# Designing a minibinder against a Sphingomonadaceae alpha-beta barrel protein

A phenylalanine juts from a helix of this target, a stress responsive alpha-beta barrel domain-containing protein from Sphingomonadaceae. Beside it is a tyrosine, and one turn back are an isoleucine and a glycine. Glutamines, a histidine and nearby loops carrying aspartates give this greasy patch a polar border.

Target sequence: MTTTPLQAAHTAVACWKLNEDNTEAHAAELSGAIEAQIDIPGVVAVEHGPRIAAVDWEGPDKDFDYAMIVRFADLQSVRAYPSHPLHQQLIGTIFYVGDGEVRWYWLDC

Starting sequence of the 87-residue minibinder: NPELDYRLLLLAFEALSVIRKSLKKNPKISLEEVLESAQPIFDKAKEQGFSDEVIEKLKAFVEKVKNEGKVGNDYERGMALLKEVNQ

Predicted starting complex, target first:
Amino acid sequence: MTTTPLQAAHTAVACWKLNEDNTEAHAAELSGAIEAQIDIPGVVAVEHGPRIAAVDWEGPDKDFDYAMIVRFADLQSVRAYPSHPLHQQLIGTIFYVGDGEVRWYWLDC
Amino acid sequence: NPELDYRLLLLAFEALSVIRKSLKKNPKISLEEVLESAQPIFDKAKEQGFSDEVIEKLKAFVEKVKNEGKVGNDYERGMALLKEVNQ
């Protein structure tokens, strides 16, 4: 099966803090919820990972533990994102395994 | 109204976080103490323009979850509140 992949036109970068006492099950739940974002219409790429502890010099923001990058095909998909159940499930998971204080950065790329 | 639904859902998640933290500190914590800890959330709901009726449903939501003694799934809890508010 071959299809032309959707081109990314917009990007969200989101970061938050994690609870210090998370288990492997909590980490797996978060990873699964983040990766499920690819199933939301118009999401074309999802990446995620922890902050790099070795980046410890002055300048870089270090006030987060985890981040994700979500890439969208168009602005319509961006506007629909907050209401999608998979997004809302992820936000709930972030409140469970972290502080819920998600910082969002929205980019035209 | 999807924007209001999302805001209420976030308030519900914040309330569930307060309940979870309260029960961890003191499994026998009183409802009165939990509601006091959640008061900033009720104030935020009023600031965001939610009616007194909706705020009372949010308080009832806190009471229900606290009395059950465990939060469970945050999204399912939040969706149950949204259904009650939007009926």
């Amino acid at each position: 099966m071959t299809t032309t992949p959707l081109q990314a036109a917009h990007t969200a970068v989101a970061c938050w803090k994690l609870n210090e006492d998370n288990t492997e099950a909590h980490a797996a739940e978060l990873s699964g919820a983040i990766e499920a974002q690819i199933d939301i219409p118009g999401v074309v790429a999802v990446e995620h990972g922890p902050r790099i502890a070795a980046v410890d010099w002055e300048g870089p923001d270090k006030d987060f533990d985890y981040a994700m990058i979500v890439r969208f095909a168009d602005l319509q998909s961006v506007r629909a994102y907050p209401s999608h159940p998979l997004h809302q499930q992820l936000i709930g998971t972030i409140f469970y395994v972290g502080d819920g204080e998600v910082r969002w950065y929205w980019l035209d790329c | 109204n999807p924007e209001l639904d999302y805001r209420l859902l976030l308030l519900a998640f914040e309330a569930l976080s307060v309940i979870r933290k309260s029960l961890k500190k003191n499994p026998k914590i009183s409802l009165e103490e939990v509601l006091e800890s959640a008061q900033p959330i009720f104030d935020k709901a009023k600031e965001q323009g939610f009616s007194d009726e909706v705020i009372e449903k949010l308080k009832a939501f806190v009471e229900k979850v606290k009395n059950e003694g465990k939060v469970g799934n945050d999204y399912e809890r939040g969706m149950a509140l949204l259904k009650e508010v939007n009926q």

The binder met the site with its first and fourth helices. A script chose the substitutions, making each on the baseline, the best design up to that point. All structures and binding outcomes here were computed, and none was measured.

## Around the target's aromatic pair

The first variant, R20K in helix 1, was predicted to compromise affinity severely. The binder's Arg20 had rested against the target's Tyr96, and lysine did the same. Lysine keeps the positive charge but lacks arginine's flat guanidinium group, though the unchanged contact left so large a drop unexplained. The starting design remained the baseline.

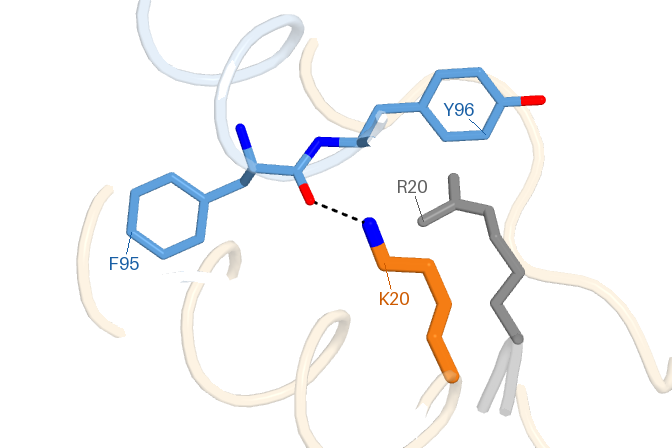
R20K beside the target's Phe95 and Tyr96, with the old side chain in gray, the new one in orange and target residues in blue. Throughout, dashed lines are the polar contacts of just the one model drawn; the discussion ignores those that don't recur across predictions.

D74F in helix 4, compared with the baseline, produced tighter predicted binding. The binder's Asp74 had lain against the target's Gly92, while phenylalanine kept that contact and also reached Phe95 and Tyr96. Glycine has no side chain, so it leaves room on a helix surface, and a ring probably suited this space beside the aromatic pair better than a carboxylate that prefers water. This variant became the baseline.

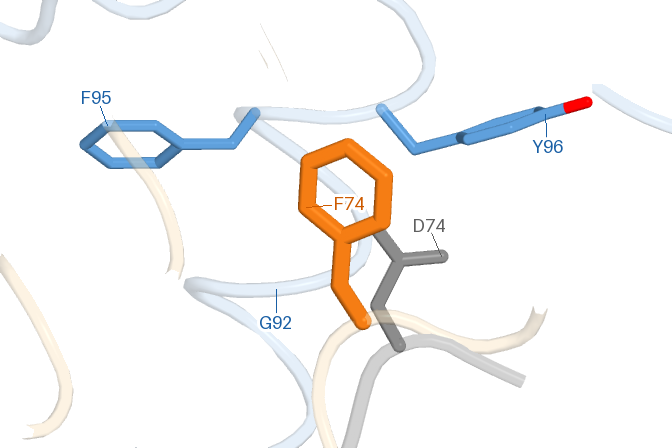
D74F with the target's Gly92, Phe95 and Tyr96.

## The early turns of helix 1

Predicted binding to the target was preserved under L10V. The binder's Leu10 had only grazed the target's Ile91, and valine brushed Ile91 and Phe95. Elsewhere, the binder's Arg20 gained a hydrogen bond to the Phe95 backbone, and its Tyr6 lost contact with Gln88. Position 10 seemed too peripheral for a smaller hydrophobic residue to matter, and leucine stayed.

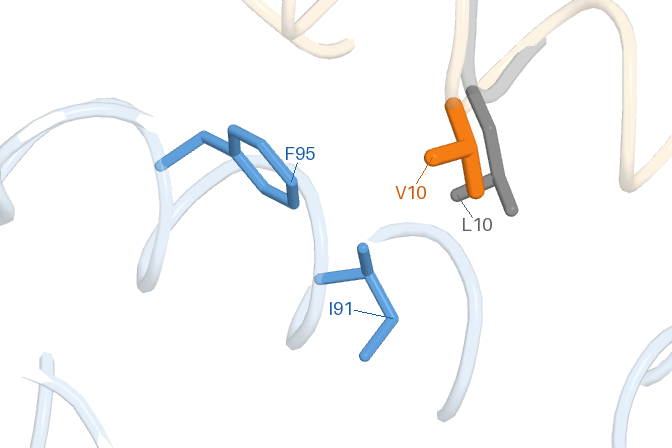
L10V near the target's Ile91 and Phe95.

Y6E left the predicted affinity essentially unaltered. The binder's Tyr6 had leaned on the target's Pro82, His87 and Gln88 and made a hydrogen bond to His87. Glutamate touched only Pro82, which suggests that the tyrosine contributed less than its contacts implied. The baseline did not change.

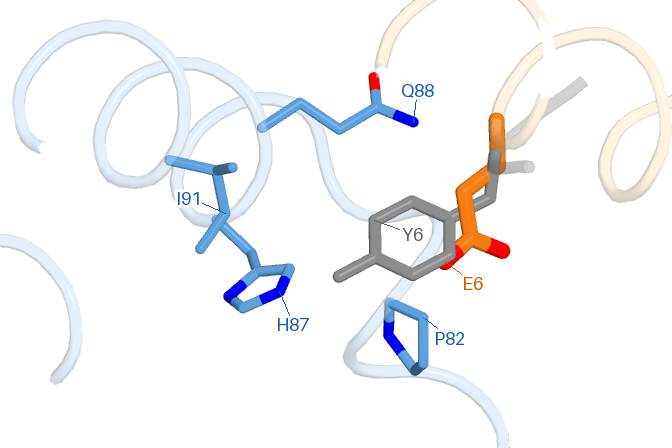
Y6E with the target's Pro82, His87, Gln88 and Ile91.

Y6V, set against the same baseline, gave roughly equivalent predicted binding. Valine gave up the tyrosine's contacts, hydrogen bond included, and settled against the target's Ser83. With aromatic, acidic and small hydrophobic side chains faring alike, this end of the interface looked permissive. Tyr6 was retained.

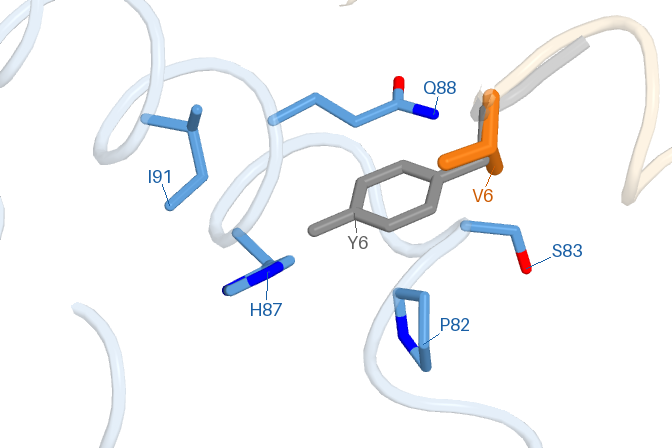
Y6V with the target's Pro82, Ser83, His87, Gln88 and Ile91.

## Helix 1 opposite Phe95 and Tyr96

Modelled binding held about steady under R20E. Glutamate lay against the target's Tyr96, as the binder's arginine had. Since reversing the charge made little difference, the contact may have depended more on the side chain's carbon stem than on its tip. The baseline kept Arg20.

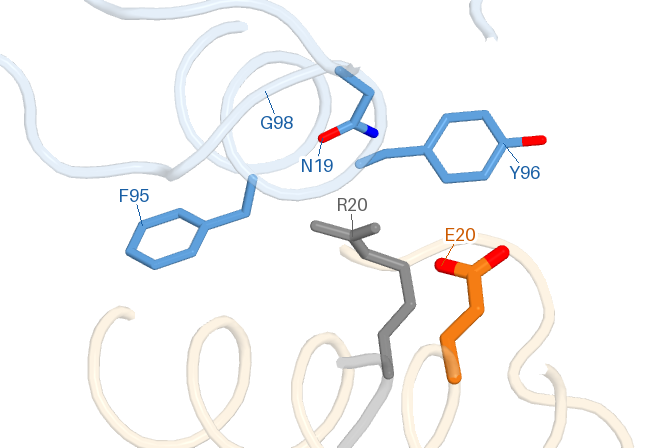
R20E with the target's Asn19, Phe95, Tyr96 and Gly98.

With E14D, predicted affinity was compromised. The binder's Glu14 had pressed against the target's Phe95, whereas aspartate only skimmed Phe95 and Gly100. Aspartate has the same charge but is a methylene shorter, so it probably offered the ring too little surface, and it is also less comfortable in a helix. Glu14 stayed.

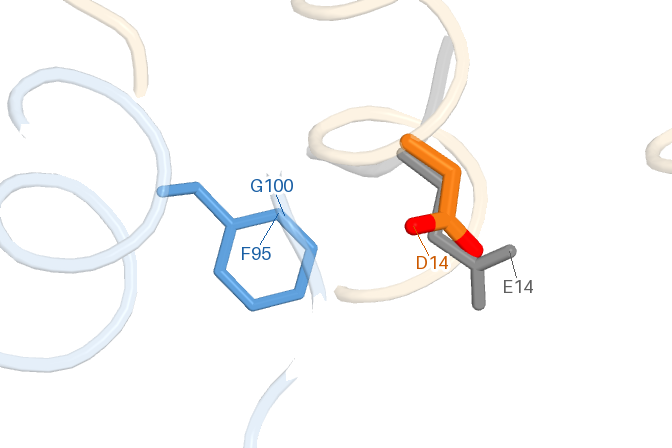
E14D near the target's Phe95 and Gly100.

F13W produced much looser predicted binding than the baseline. The binder's Phe13 had nestled against the target's Ile91, Gly92 and Phe95, and tryptophan kept these contacts while adding Gln88. However, the binder's Tyr6 lost its packing against His87 and Leu9 lost Gln88, even as Arg20 gained a hydrogen bond to the Phe95 backbone. The larger ring may have crowded its neighbors out of position, and the variant was dropped.

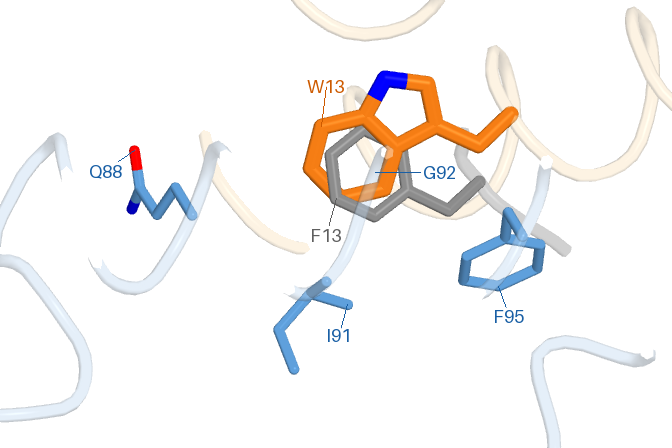
F13W with the target's Gln88, Ile91, Gly92 and Phe95.

## The polar border at Gln88 and Asp21

Binding under M79W was predicted to be impaired. The binder's Met79, in helix 4, had made only glancing contact with the target's Gln88, and tryptophan formed a hydrogen bond to it. An exposed glutamine can already bond to water, so the new bond may have been worth less than the cost of fitting a bulky, rigid ring. Methionine was kept.

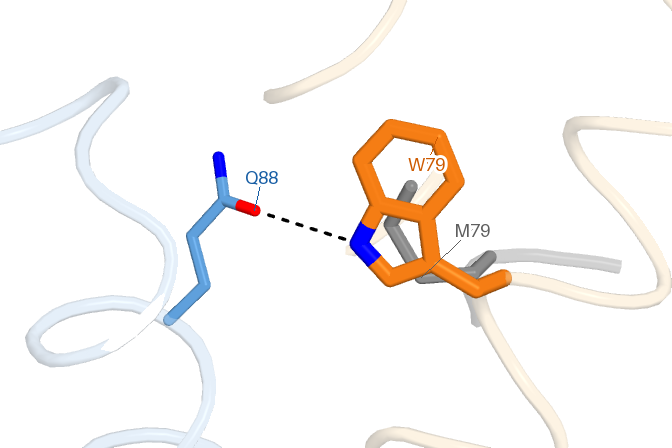
M79W beside the target's Gln88.

Predicted affinity fell with K24R. The binder's Lys24, in helix 1, had formed a salt bridge with the target's loop residue Asp21, and arginine formed one too. The contacts did not account for the decline, but positive charge alone was apparently not enough here. Lys24 remained.

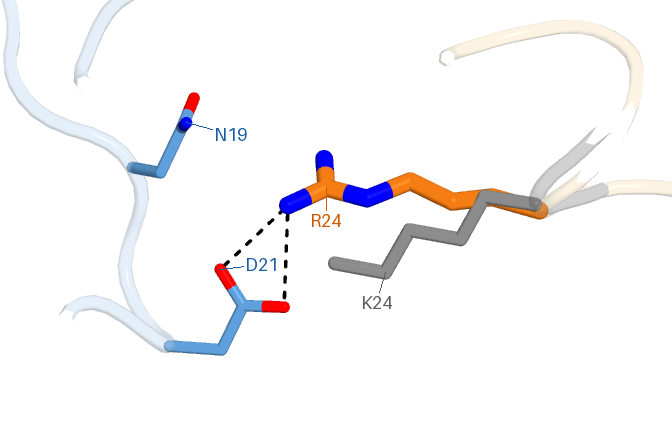
K24R with the target's Asn19 and Asp21.

## Along helix 1, from the hydrophobic patch to the loops

F13I, compared with the baseline, loosened predicted binding. Isoleucine still met the target's Ile91, Gly92 and Phe95, but the binder's Tyr6 shifted from His87 and Gln88 to Ser83, losing its hydrogen bond, while Arg20 gained one to the Phe95 backbone. A branched side chain probably could not cover the patch as a flat ring did, even while touching the same residues. Phe13 stayed.

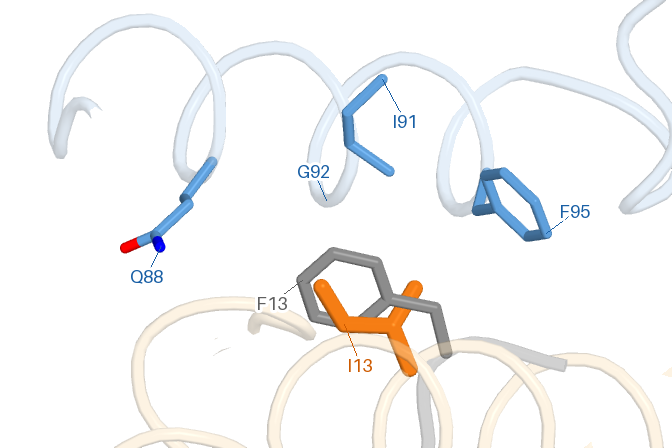
F13I with the target's Gln88, Ile91, Gly92 and Phe95.

Modelled binding was impaired under S17N. The binder's Ser17 had sat at the edge of contact with the target's Phe95 and Gly100, and asparagine made a hydrogen bond to the Phe95 backbone. Its larger size and poor fit to helical geometry may have outweighed that bond. The substitution was not carried forward.

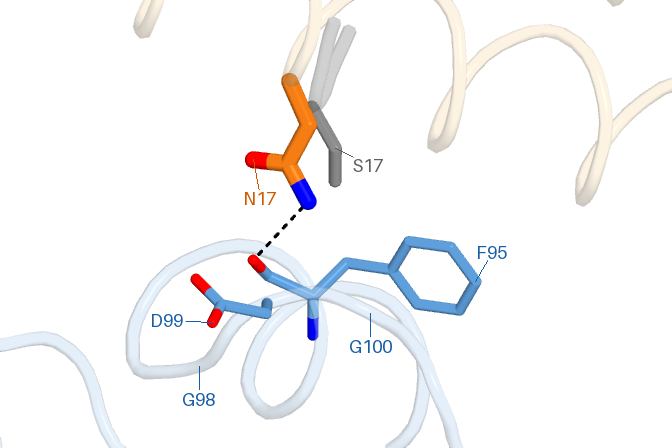
S17N with the target's Phe95, Gly98, Asp99 and Gly100.

F13V cut the predicted affinity sharply. Valine reached only the target's Phe95, giving up the phenylalanine's contacts with Ile91 and Gly92. The binder's Tyr6 also lost Gln88, while Arg20 again bonded to the Phe95 backbone. With tryptophan apparently too bulky, isoleucine a poorer shape and valine too short, phenylalanine looked closely matched to this spot and was retained.

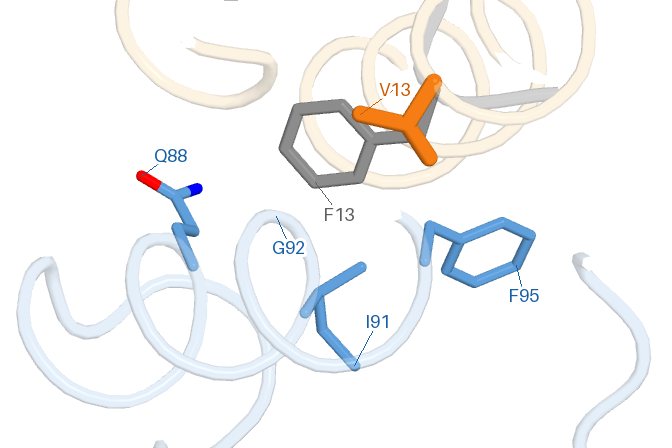
F13V with the target's Gln88, Ile91, Gly92 and Phe95.

K24W gave looser predicted binding than the baseline. Tryptophan lay against the target's Asp21, replacing the salt bridge from the binder's lysine with an uncharged contact. Because arginine had also fallen short with the bridge intact, the position may favor a slender, flexible side chain as well as a positive one. Lysine stayed.

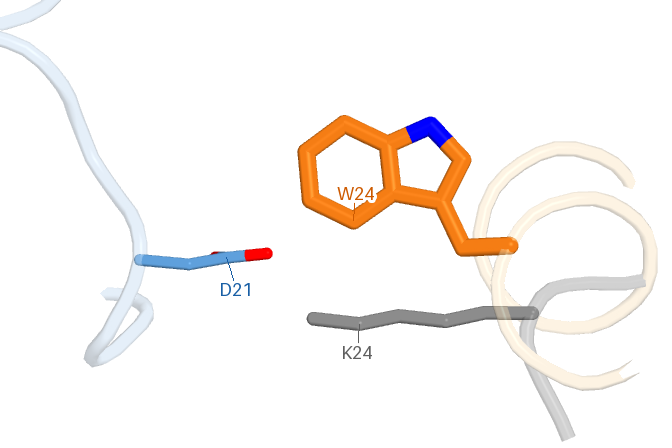
K24W beside the target's Asp21.

## The binder residues flanking Gln88

Predicted binding was heavily impaired under Y75V. The binder's Tyr75, in helix 4, had lain across the target's Gln88 and Gln89, whereas valine touched Gln89 and Gly92. The binder's Tyr6 lost its Gln88 contact and its hydrogen bond to His87, while Arg20 gained the bond to the Phe95 backbone. A broad ring likely covered the glutamines in a way that valine could not, and Tyr75 was kept.

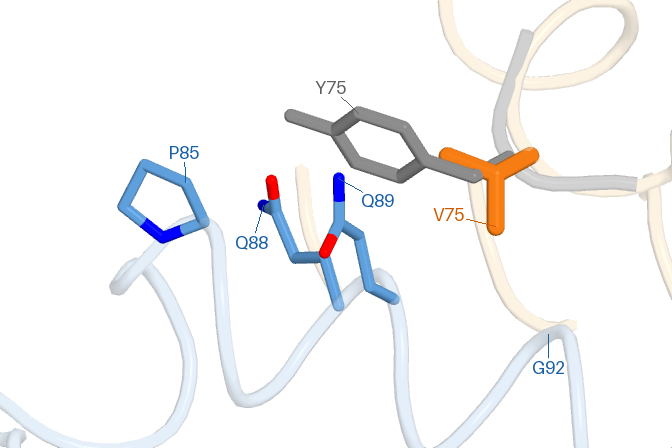
Y75V with the target's Pro85, Gln88, Gln89 and Gly92.

L9A brought a large fall in predicted affinity. The binder's Leu9 had rested on the target's Gln88, but alanine made no consistent contact with the target. The binder's Tyr6 lost its hydrogen bond to His87, and Arg20 once more bonded to the Phe95 backbone. Trimming the leucine probably left a gap beside Gln88, so the baseline stood.

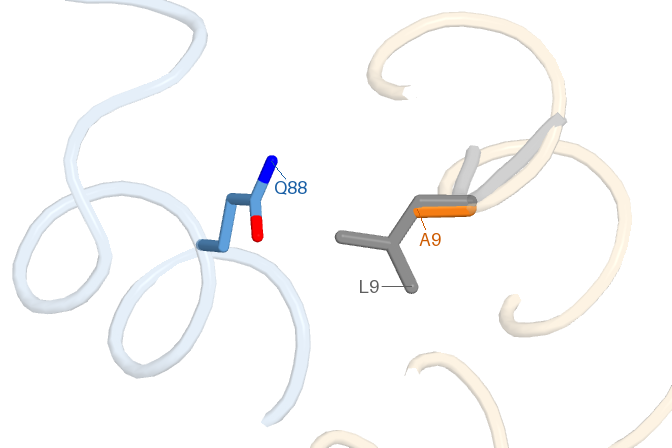
L9A near the target's Gln88.

## The edge of Tyr96

R20K, now made on the baseline carrying Phe74, produced tighter predicted binding. Lysine touched the target's Tyr96 just as the binder's arginine had, so the contacts did not explain the gain. Yet this same substitution had been strongly unfavorable alongside Asp74. Phe74 also reached Tyr96 and may have changed which side chain fitted best nearby, though that is only an inference. This variant became the baseline.

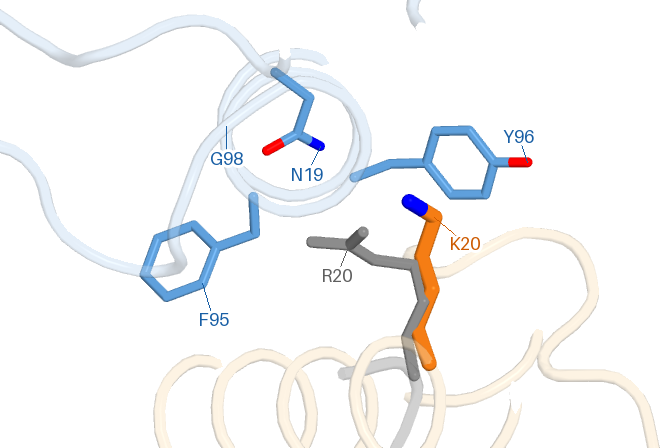
R20K with the target's Asn19, Phe95, Tyr96 and Gly98.

## What this target wants from a binder

The best design overall carried D74F and R20K, and its predicted binding was far better than that of the start.

Final sequence: NPELDYRLLLLAFEALSVIKKSLKKNPKISLEEVLESAQPIFDKAKEQGFSDEVIEKLKAFVEKVKNEGKVGNFYERGMALLKEVNQ

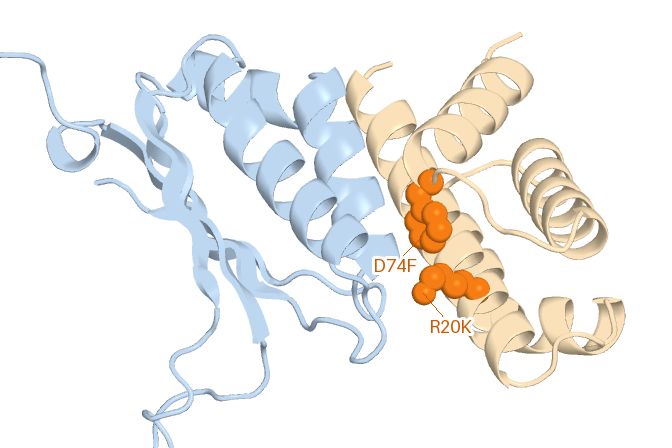
The whole final complex, with the target in pale blue, the binder in pale orange and the side chains that differ from the start as orange spheres.

Its interface was confidently predicted and included contacts absent from the starting model. The binder's Val71 lay against the target's Tyr96, and its Lys21 rested on the target's Asp99 and hydrogen-bonded to that residue's backbone. Neither position was varied, so their contribution is unknown.

The predictions favor phenylalanines at binder positions 13 and 74, together covering the target's Ile91, Gly92, Phe95 and Tyr96. They also favor substantial side chains against the target's Gln88, supplied by the binder's Leu9 and Tyr75. Around that core, they prefer the reach of glutamate at binder position 14 and a lysine at 24 opposite the target's Asp21. Lysine at 20 was favored only with Phe74 present, while positions 6 and 10 tolerated the substitutions tried.

The predictions argue against shrinking binder positions 9, 13, 14 or 75, and against adding bulk at 13, 17, 24 or 79. New hydrogen bonds from positions 17 and 79 came with weaker predicted binding, so a close fit over the target's helix looks like a better guide here than an extra polar contact.